Scientist: How can a small protein grip a surface where nonpolar side chains lie among charged ones, which are costly to strip of water? That is the problem at this largely helical site on O-acetyl-ADP-ribose deacetylase from Desulfovibrionaceae.

The target: MVRACWNLDGGALCLMQGDITTARVDAVVNAANSSLAGGGGVDGAIHRAAGPQLLEACQKIVAARGTLPPGQAVTTPGFDMPARHVIHTVGPIWHGGDSGEPETLRSAWVESLREADAHDAVTVAFPAISTGVYGYPADQAAALALEIAAESLKATRVEKIYVYLHGETSWQTWLAEATKQFGEPHQPQQQ

The starting 65-residue minibinder: QRRGNSDEFFRRLMEPHLRKWMARQGFDPEEIEALLHIVFPEGMPINAFVALVLRRKAEKEAAAQ

In silico complex, binder last:
Amino acid sequence: MVRACWNLDGGALCLMQGDITTARVDAVVNAANSSLAGGGGVDGAIHRAAGPQLLEACQKIVAARGTLPPGQAVTTPGFDMPARHVIHTVGPIWHGGDSGEPETLRSAWVESLREADAHDAVTVAFPAISTGVYGYPADQAAALALEIAAESLKATRVEKIYVYLHGETSWQTWLAEATKQFGEPHQPQQQ
Amino acid sequence: QRRGNSDEFFRRLMEPHLRKWMARQGFDPEEIEALLHIVFPEGMPINAFVALVLRRKAEKEAAAQ
């Protein structure tokens, strides 16, 4: 398992190269669609790991409140996952950057951290929201996300944020941006 | 004591960026302040706010043709 961590004001931020569904954290953030229906990628993996109760809970939320708009977040139990909660959020589909996509992605991160704080989550794991098939440029998404994560550690009860990344390109992109913002990572004793 | 930390956190992380975005879309400072009031403190969801701003931009462009 590859990781890089920074000790920041109010807590720690770690980049993780691995499977978010195995994270032993208080809350895992799901890159969901607005219908909360499951799908491919991280969303599909989270649904498979949590078991069928996750989709059932999502269906009840949609029946009661309607679809989840981009930039908003809602929380379910984690069910069969190690995480106690799943925070579902919908990131923007990239249409070139002039349709409010940065503002919507920022809202998805901030609202997820608000949900985490409201559920007394101390540890939270995020995927790289919107940078898969939704097409958000990875370097821009990383820059935005890391700024928000660092600020949340100062302002909320969240003390550790993990960002789970797939593939070498994603890893190098996020590592470069985190190093630019926070300096060299802390050298862990193990791993 | 009031739990304003998460509301102030949301505003701190969102408002400056919304303001810069609206300035880039051609809104003047008075328009920006009026629009921001709909989110802070009125609480309009960000997705609805983004749609509102884009509609207002299109109306301004049409009026200026």

Colleague: Every structure and outcome here is computed, with no affinity measured. All mutations are in the binder, and each mutant is compared with the incumbent, the best design so far.

Scientist: Take S6→D with I46→T. S6, in the first helix, touches target R114, and I46, in the third, touches target S107. Is predicted binding stronger or weaker?

Colleague: Weaker. T46 hydrogen-bonds to target S107, but D6 only grazes target R114. The new bond may not repay the lost packing, though either mutation could be responsible.

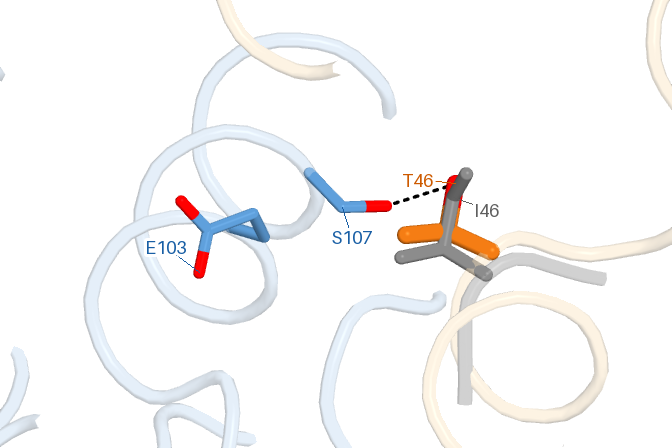
I46→T near target E103 and S107, with the old side chain gray, the new one orange and target residues blue. Dashes in these pictures mark polar contacts in a single prediction; the text counts only contacts that most of the models share.

Scientist: N5→S comes with L13→R. N5, in the opening loop, has no steady contact. L13, in the first helix, lies against target V110, I148 and E151, with a backbone hydrogen bond to target R106. Is binding tightened or loosened?

Colleague: Greatly loosened, by the look of the prediction, and the binder cannot be placed reliably. I suspect the charge introduced beside nonpolar residues and target R106, but the mutations aren't separated.

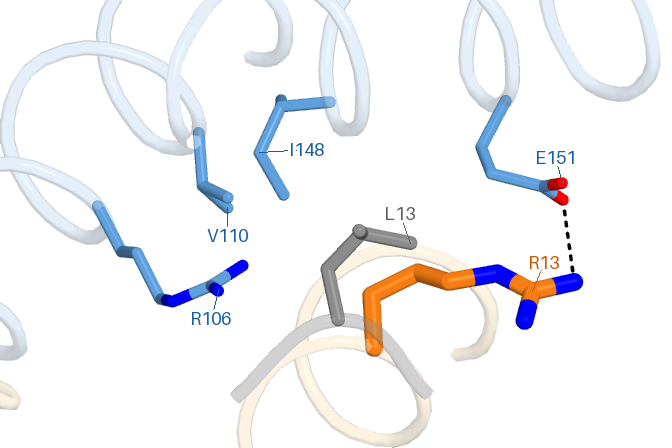
L13→R near target R106, V110, I148 and E151.

Scientist: Following L13→Y alone, at that same spot, how does the mutant compare with the incumbent?

Colleague: It is predicted to bind worse. Y13 keeps leucine's neighbours and hydrogen-bonds to target R106, but binder F9 loses target L113, and binder R12 loses its salt bridge to target E151. The larger ring probably crowds the site.

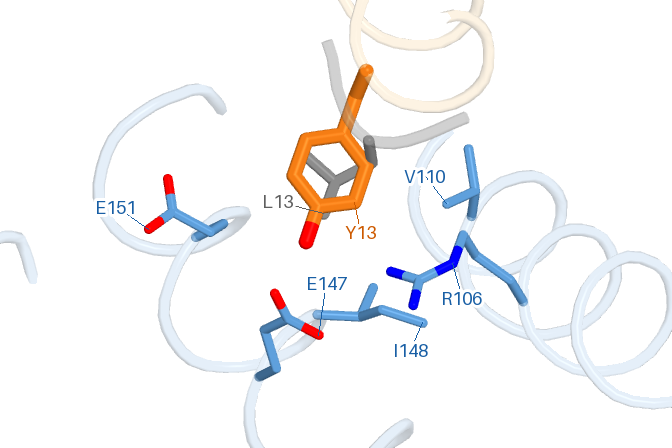
L13→Y near target R106, V110, E147, I148 and E151.

Scientist: F10→Y comes with H17→A, both in the first helix. F10 touches target V110, E111 and R114, and H17 hydrogen-bonds to target R106. True or false: the mutant no longer binds as well?

Colleague: False; it is predicted to bind better and becomes the incumbent, carrying both forward. Y10 keeps the ring's contacts and adds a hydrogen bond to target S107. A17 touches target R106 without a hydrogen bond, and binder I46 gains target G71. The hydroxyl may help, or the smaller residue may allow closer seating.

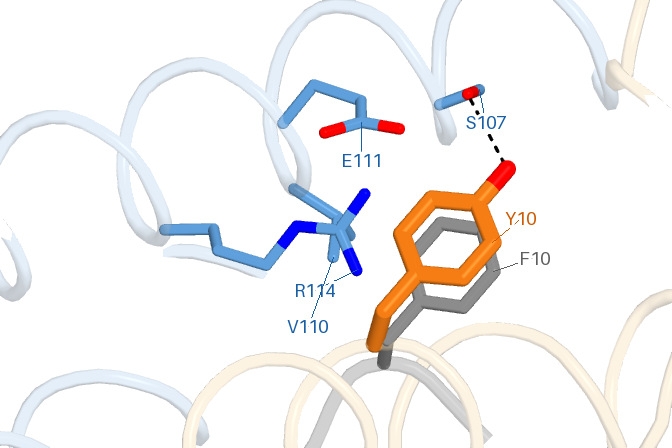
F10→Y near target S107, V110, E111 and R114.

Scientist: M14, also in that helix, rests against target R106, S107 and V110. Stronger or weaker with M14→N?

Colleague: Far weaker in the prediction, with no trustworthy placement. Asparagine is short, polar and a poor helix former, so it probably cannot fill methionine's space.

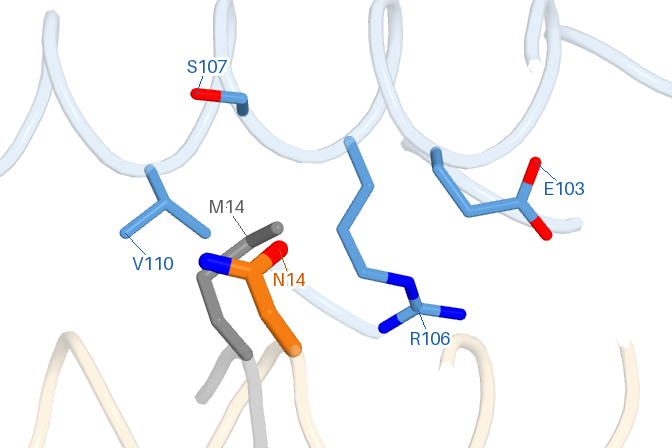
M14→N near target E103, R106, S107 and V110.

Scientist: E30, in the second helix, has no lasting target contact. Does E30→A tighten or loosen binding?

Colleague: Seemingly neither, as modelled, so E30 stays. Alanine makes no steady contact either, and the charge here appears to matter little.

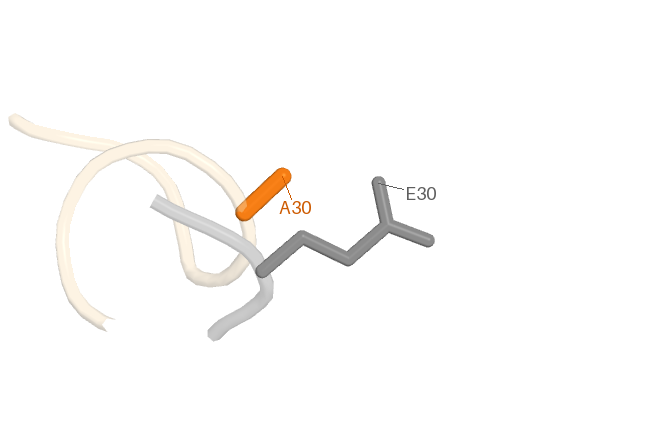
E30→A, with no target residue close enough to draw.

Scientist: Q1, at the tip of the opening loop, also lacks a steady partner. How does Q1→R compare?

Colleague: It is predicted to bind comparably, and Q1 stays. R1 finds no regular partner. A salt bridge from binder R24 to target E103 disappears, apparently at little cost.

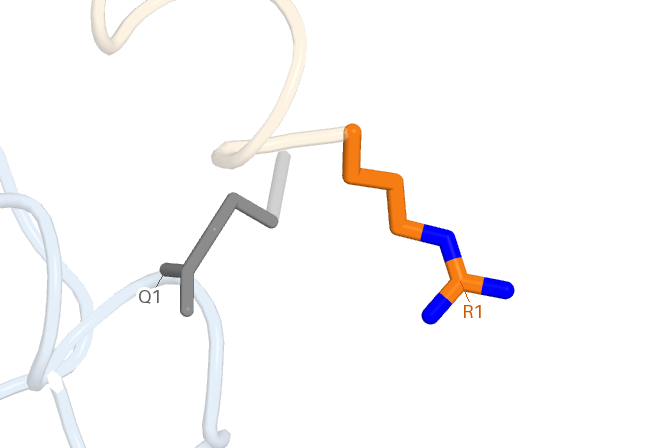
Q1→R, with the old binder laid onto the new pose and no target residue close enough to draw.

Scientist: M14→F replaces the methionine touching target R106, S107 and V110. True or false: the mutant binds less well?

Colleague: True, far less well by prediction. F14 touches the same residues, but the binder shifts. Its I46 gains target E103, while its S6 and D7 lose target R114 and its F9 loses target V110. Given the asparagine result, this position seems to need methionine's flexible shape as well as nonpolar character.

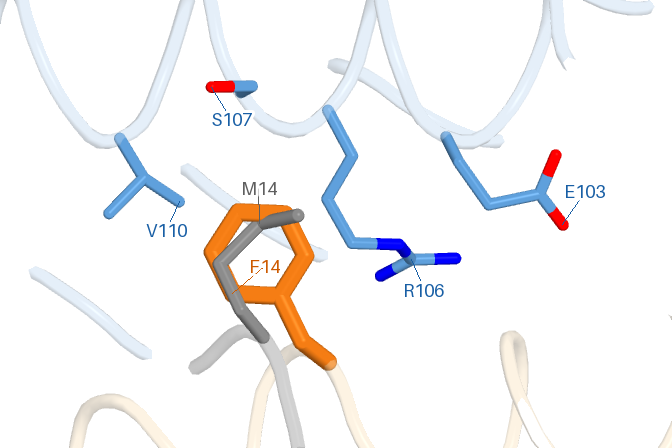
M14→F near target E103, R106, S107 and V110.

Scientist: In the incumbent, third-helix N47 touches P69 in a target loop. Stronger or weaker with N47→W?

Colleague: Weaker, as computed. W47 still touches target P69, and binder R3 gains contact with target R157. The ring's bulk finds no new partner, but the contacts don't explain the decline.

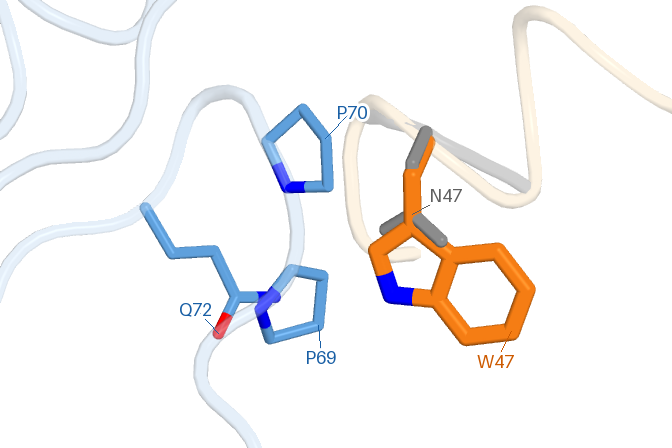
N47→W near target P69, P70 and Q72.

Scientist: Consider Y10→F with A17→T. Y10 hydrogen-bonds to target S107 and lies against target V110, E111 and R114, while A17 touches target R106. Tightened or loosened?

Colleague: Much loosened, the prediction suggests. Both keep their packing partners, but the hydrogen bond goes and binder I46 loses target G71. The missing hydroxyl could be responsible, as could threonine, whose branched side chain suits helices poorly.

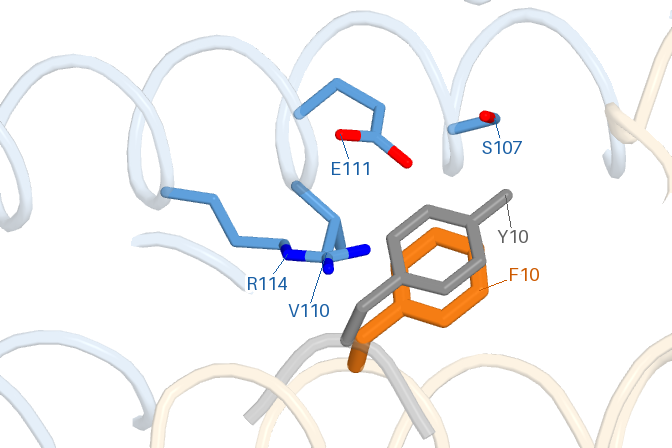
Y10→F near target S107, V110, E111 and R114.

Scientist: At those same positions, how does Y10→M with A17→F compare with the incumbent?

Colleague: It is predicted to bind far worse. M10 keeps the packing partners without the hydrogen bond, and F17 touches target R106 and E147. Binder D7 loses its salt bridge to target R114, and binder I46 loses target G71. Losing one ring or adding the other may unseat the helix.

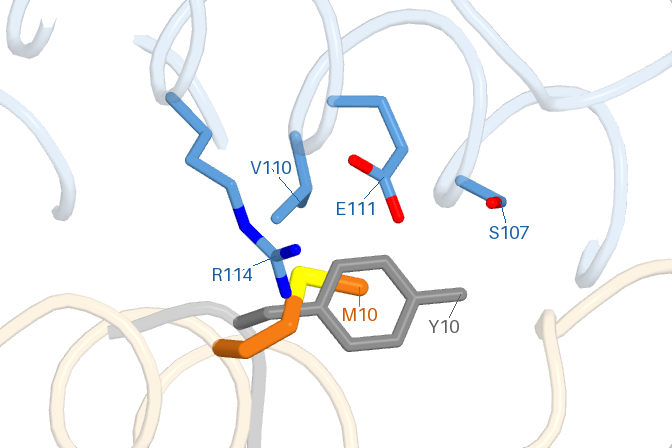
Y10→M near target S107, V110, E111 and R114.

Scientist: Y10→N changes that tyrosine alone. True or false: the mutant no longer matches the incumbent?

Colleague: True, its predicted binding is far poorer. N10 touches target V110 and hydrogen-bonds to target E111, but loses target S107 and R114. This isolates position 10, and suggests that a different hydrogen bond cannot replace tyrosine's reach and broad face.

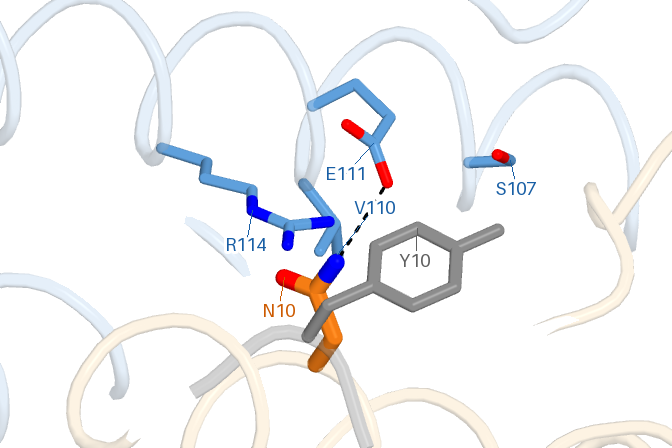
Y10→N near target S107, V110, E111 and R114.

Scientist: R2, in the opening loop, touches target A118, forms a salt bridge with target D120 and sits near the like charge of target R157. Stronger or weaker with R2→Q?

Colleague: Neither; about equal in the prediction, so R2 stays. Q2 has no steady contact. Perhaps the lost attraction and the relieved repulsion cancel.

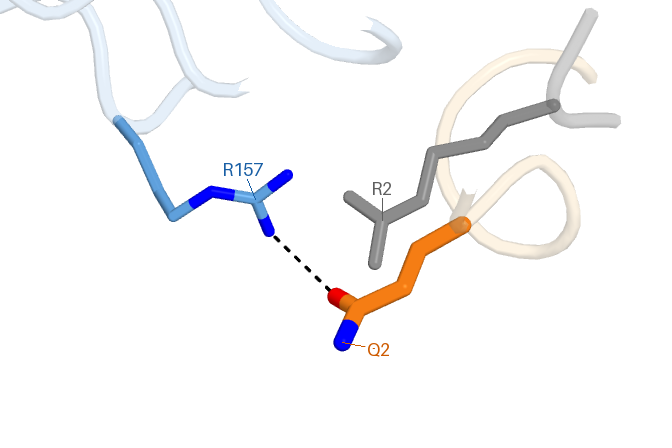
R2→Q near target R157, with the old binder laid onto the new pose.

Scientist: G4→L is in the opening loop and V39→I in the second helix. Neither original residue has a steady target contact. Tightened or loosened?

Colleague: Tightened, by the look of the model, and both pass into the new incumbent. L4 rests against target A155, their backbones hydrogen-bonded, and binder R3 gains target T156 and R157. I39 makes no steady contact. Replacing flexible glycine plausibly settles the loop, though I39 could contribute through the fold.

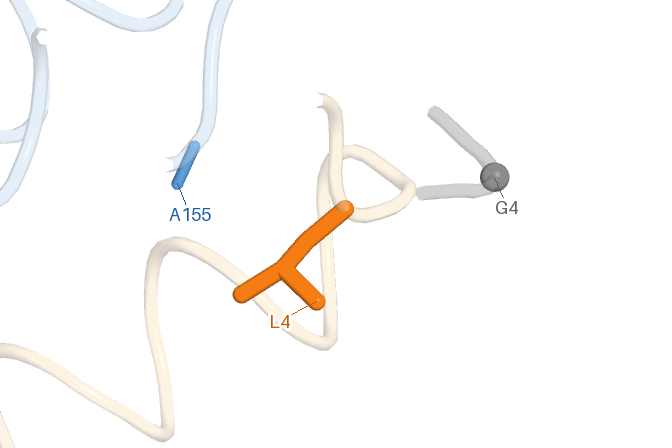
G4→L near target A155, with the old binder laid onto the new pose.

Scientist: Take Y10→D with I46→T. Y10 spans target S107, V110, E111 and R114, and I46 touches target G71 and S107. How does this compare?

Colleague: It is predicted to bind far worse, with no dependable placement. Aspartate removes the ring and would put negative charge near target E111. However, T46 also appeared in an earlier weaker mutant and may share the blame.

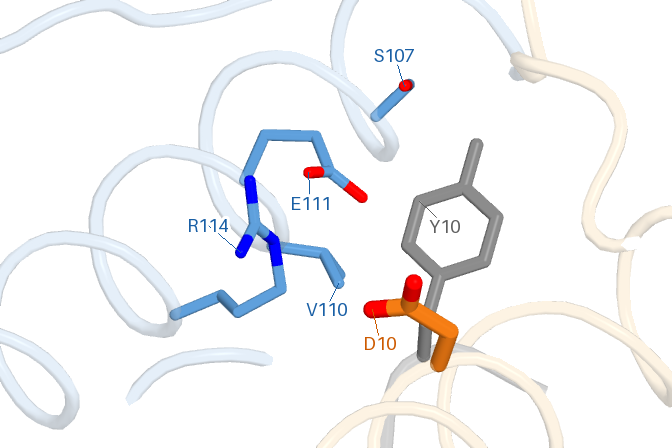
Y10→D near target S107, V110, E111 and R114.

Scientist: I38, in the second helix, has no steady target contact. True or false: with I38→K, the binder falls behind the incumbent?

Colleague: False; it is predicted to bind better, and K38 joins the incumbent. Lysine makes no steady contact either, so contacts don't explain this. It might suit the binder's own surface or helix better.

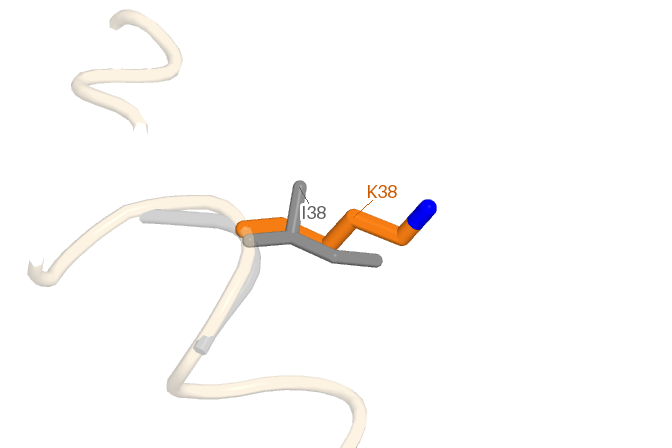
I38→K, with no target residue close enough to draw.

Scientist: D7→E comes with F9→A, both in the first helix. D7 forms a salt bridge with target R114, and F9 lies against target V110, L113, R114, S152, A155 and T156. Stronger or weaker?

Colleague: Weaker, as predicted. E7 has no steady contact, and A9 just brushes target A155 and T156. Binder S6 loses its backbone hydrogen bond to target R114, and binder L13 trades target I148 for S152. Removing the ring probably leaves a gap, though the lost salt bridge may also matter.

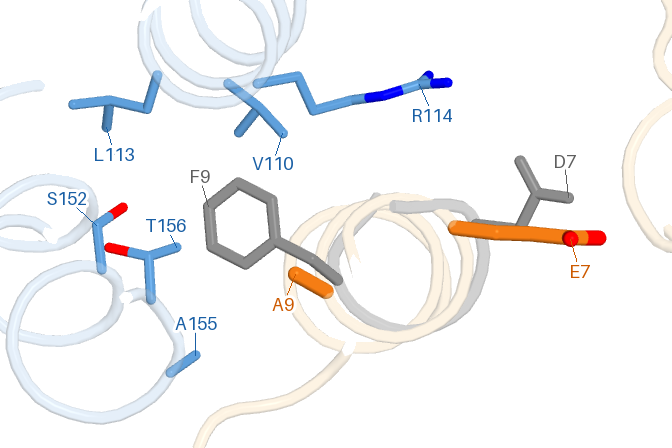
F9→A and D7→E near target V110, L113, R114, S152, A155 and T156.

Scientist: Which design is best overall?

Colleague: The one carrying G4→L, F10→Y, H17→A, I38→K and V39→I. It is predicted to bind far better than the starting design, with a confidently modelled interface.

Its sequence: QRRLNSDEFYRRLMEPALRKWMARQGFDPEEIEALLHKIFPEGMPINAFVALVLRRKAEKEAAAQ

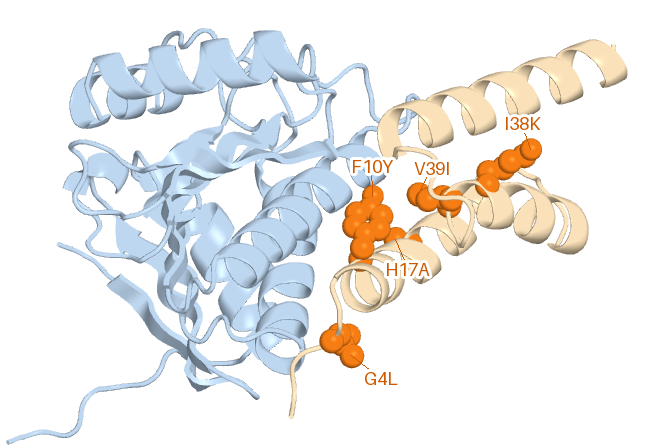
The final complex, with the target pale blue, the binder pale orange and side chains that differ from the start as orange spheres.

Scientist: So what does this target want from a binder?

Colleague: The predictions favor a helix that covers target V110 with closely fitted side chains. On the binder, that means phenylalanine at 9, tyrosine at 10 reaching target S107, leucine at 13 and flexible methionine at 14. Alanine at 17 and leucine at 4 accompany gains, though neither is tested alone.

Around that core, the best model has binder D7 paired with target R114, binder L18 and W21 against target E103, binder I46 against target G71 and S107, and binder N47 hydrogen-bonded to target Q72. Away from the interface, lysine is favored over isoleucine at binder position 38.

The predictions argue against short polar residues at binder positions 10 and 14, bulky rings at 13, 14 and 47 and, less certainly, charge at 10 or 13. New hydrogen bonds appear most useful when the packing around them is preserved.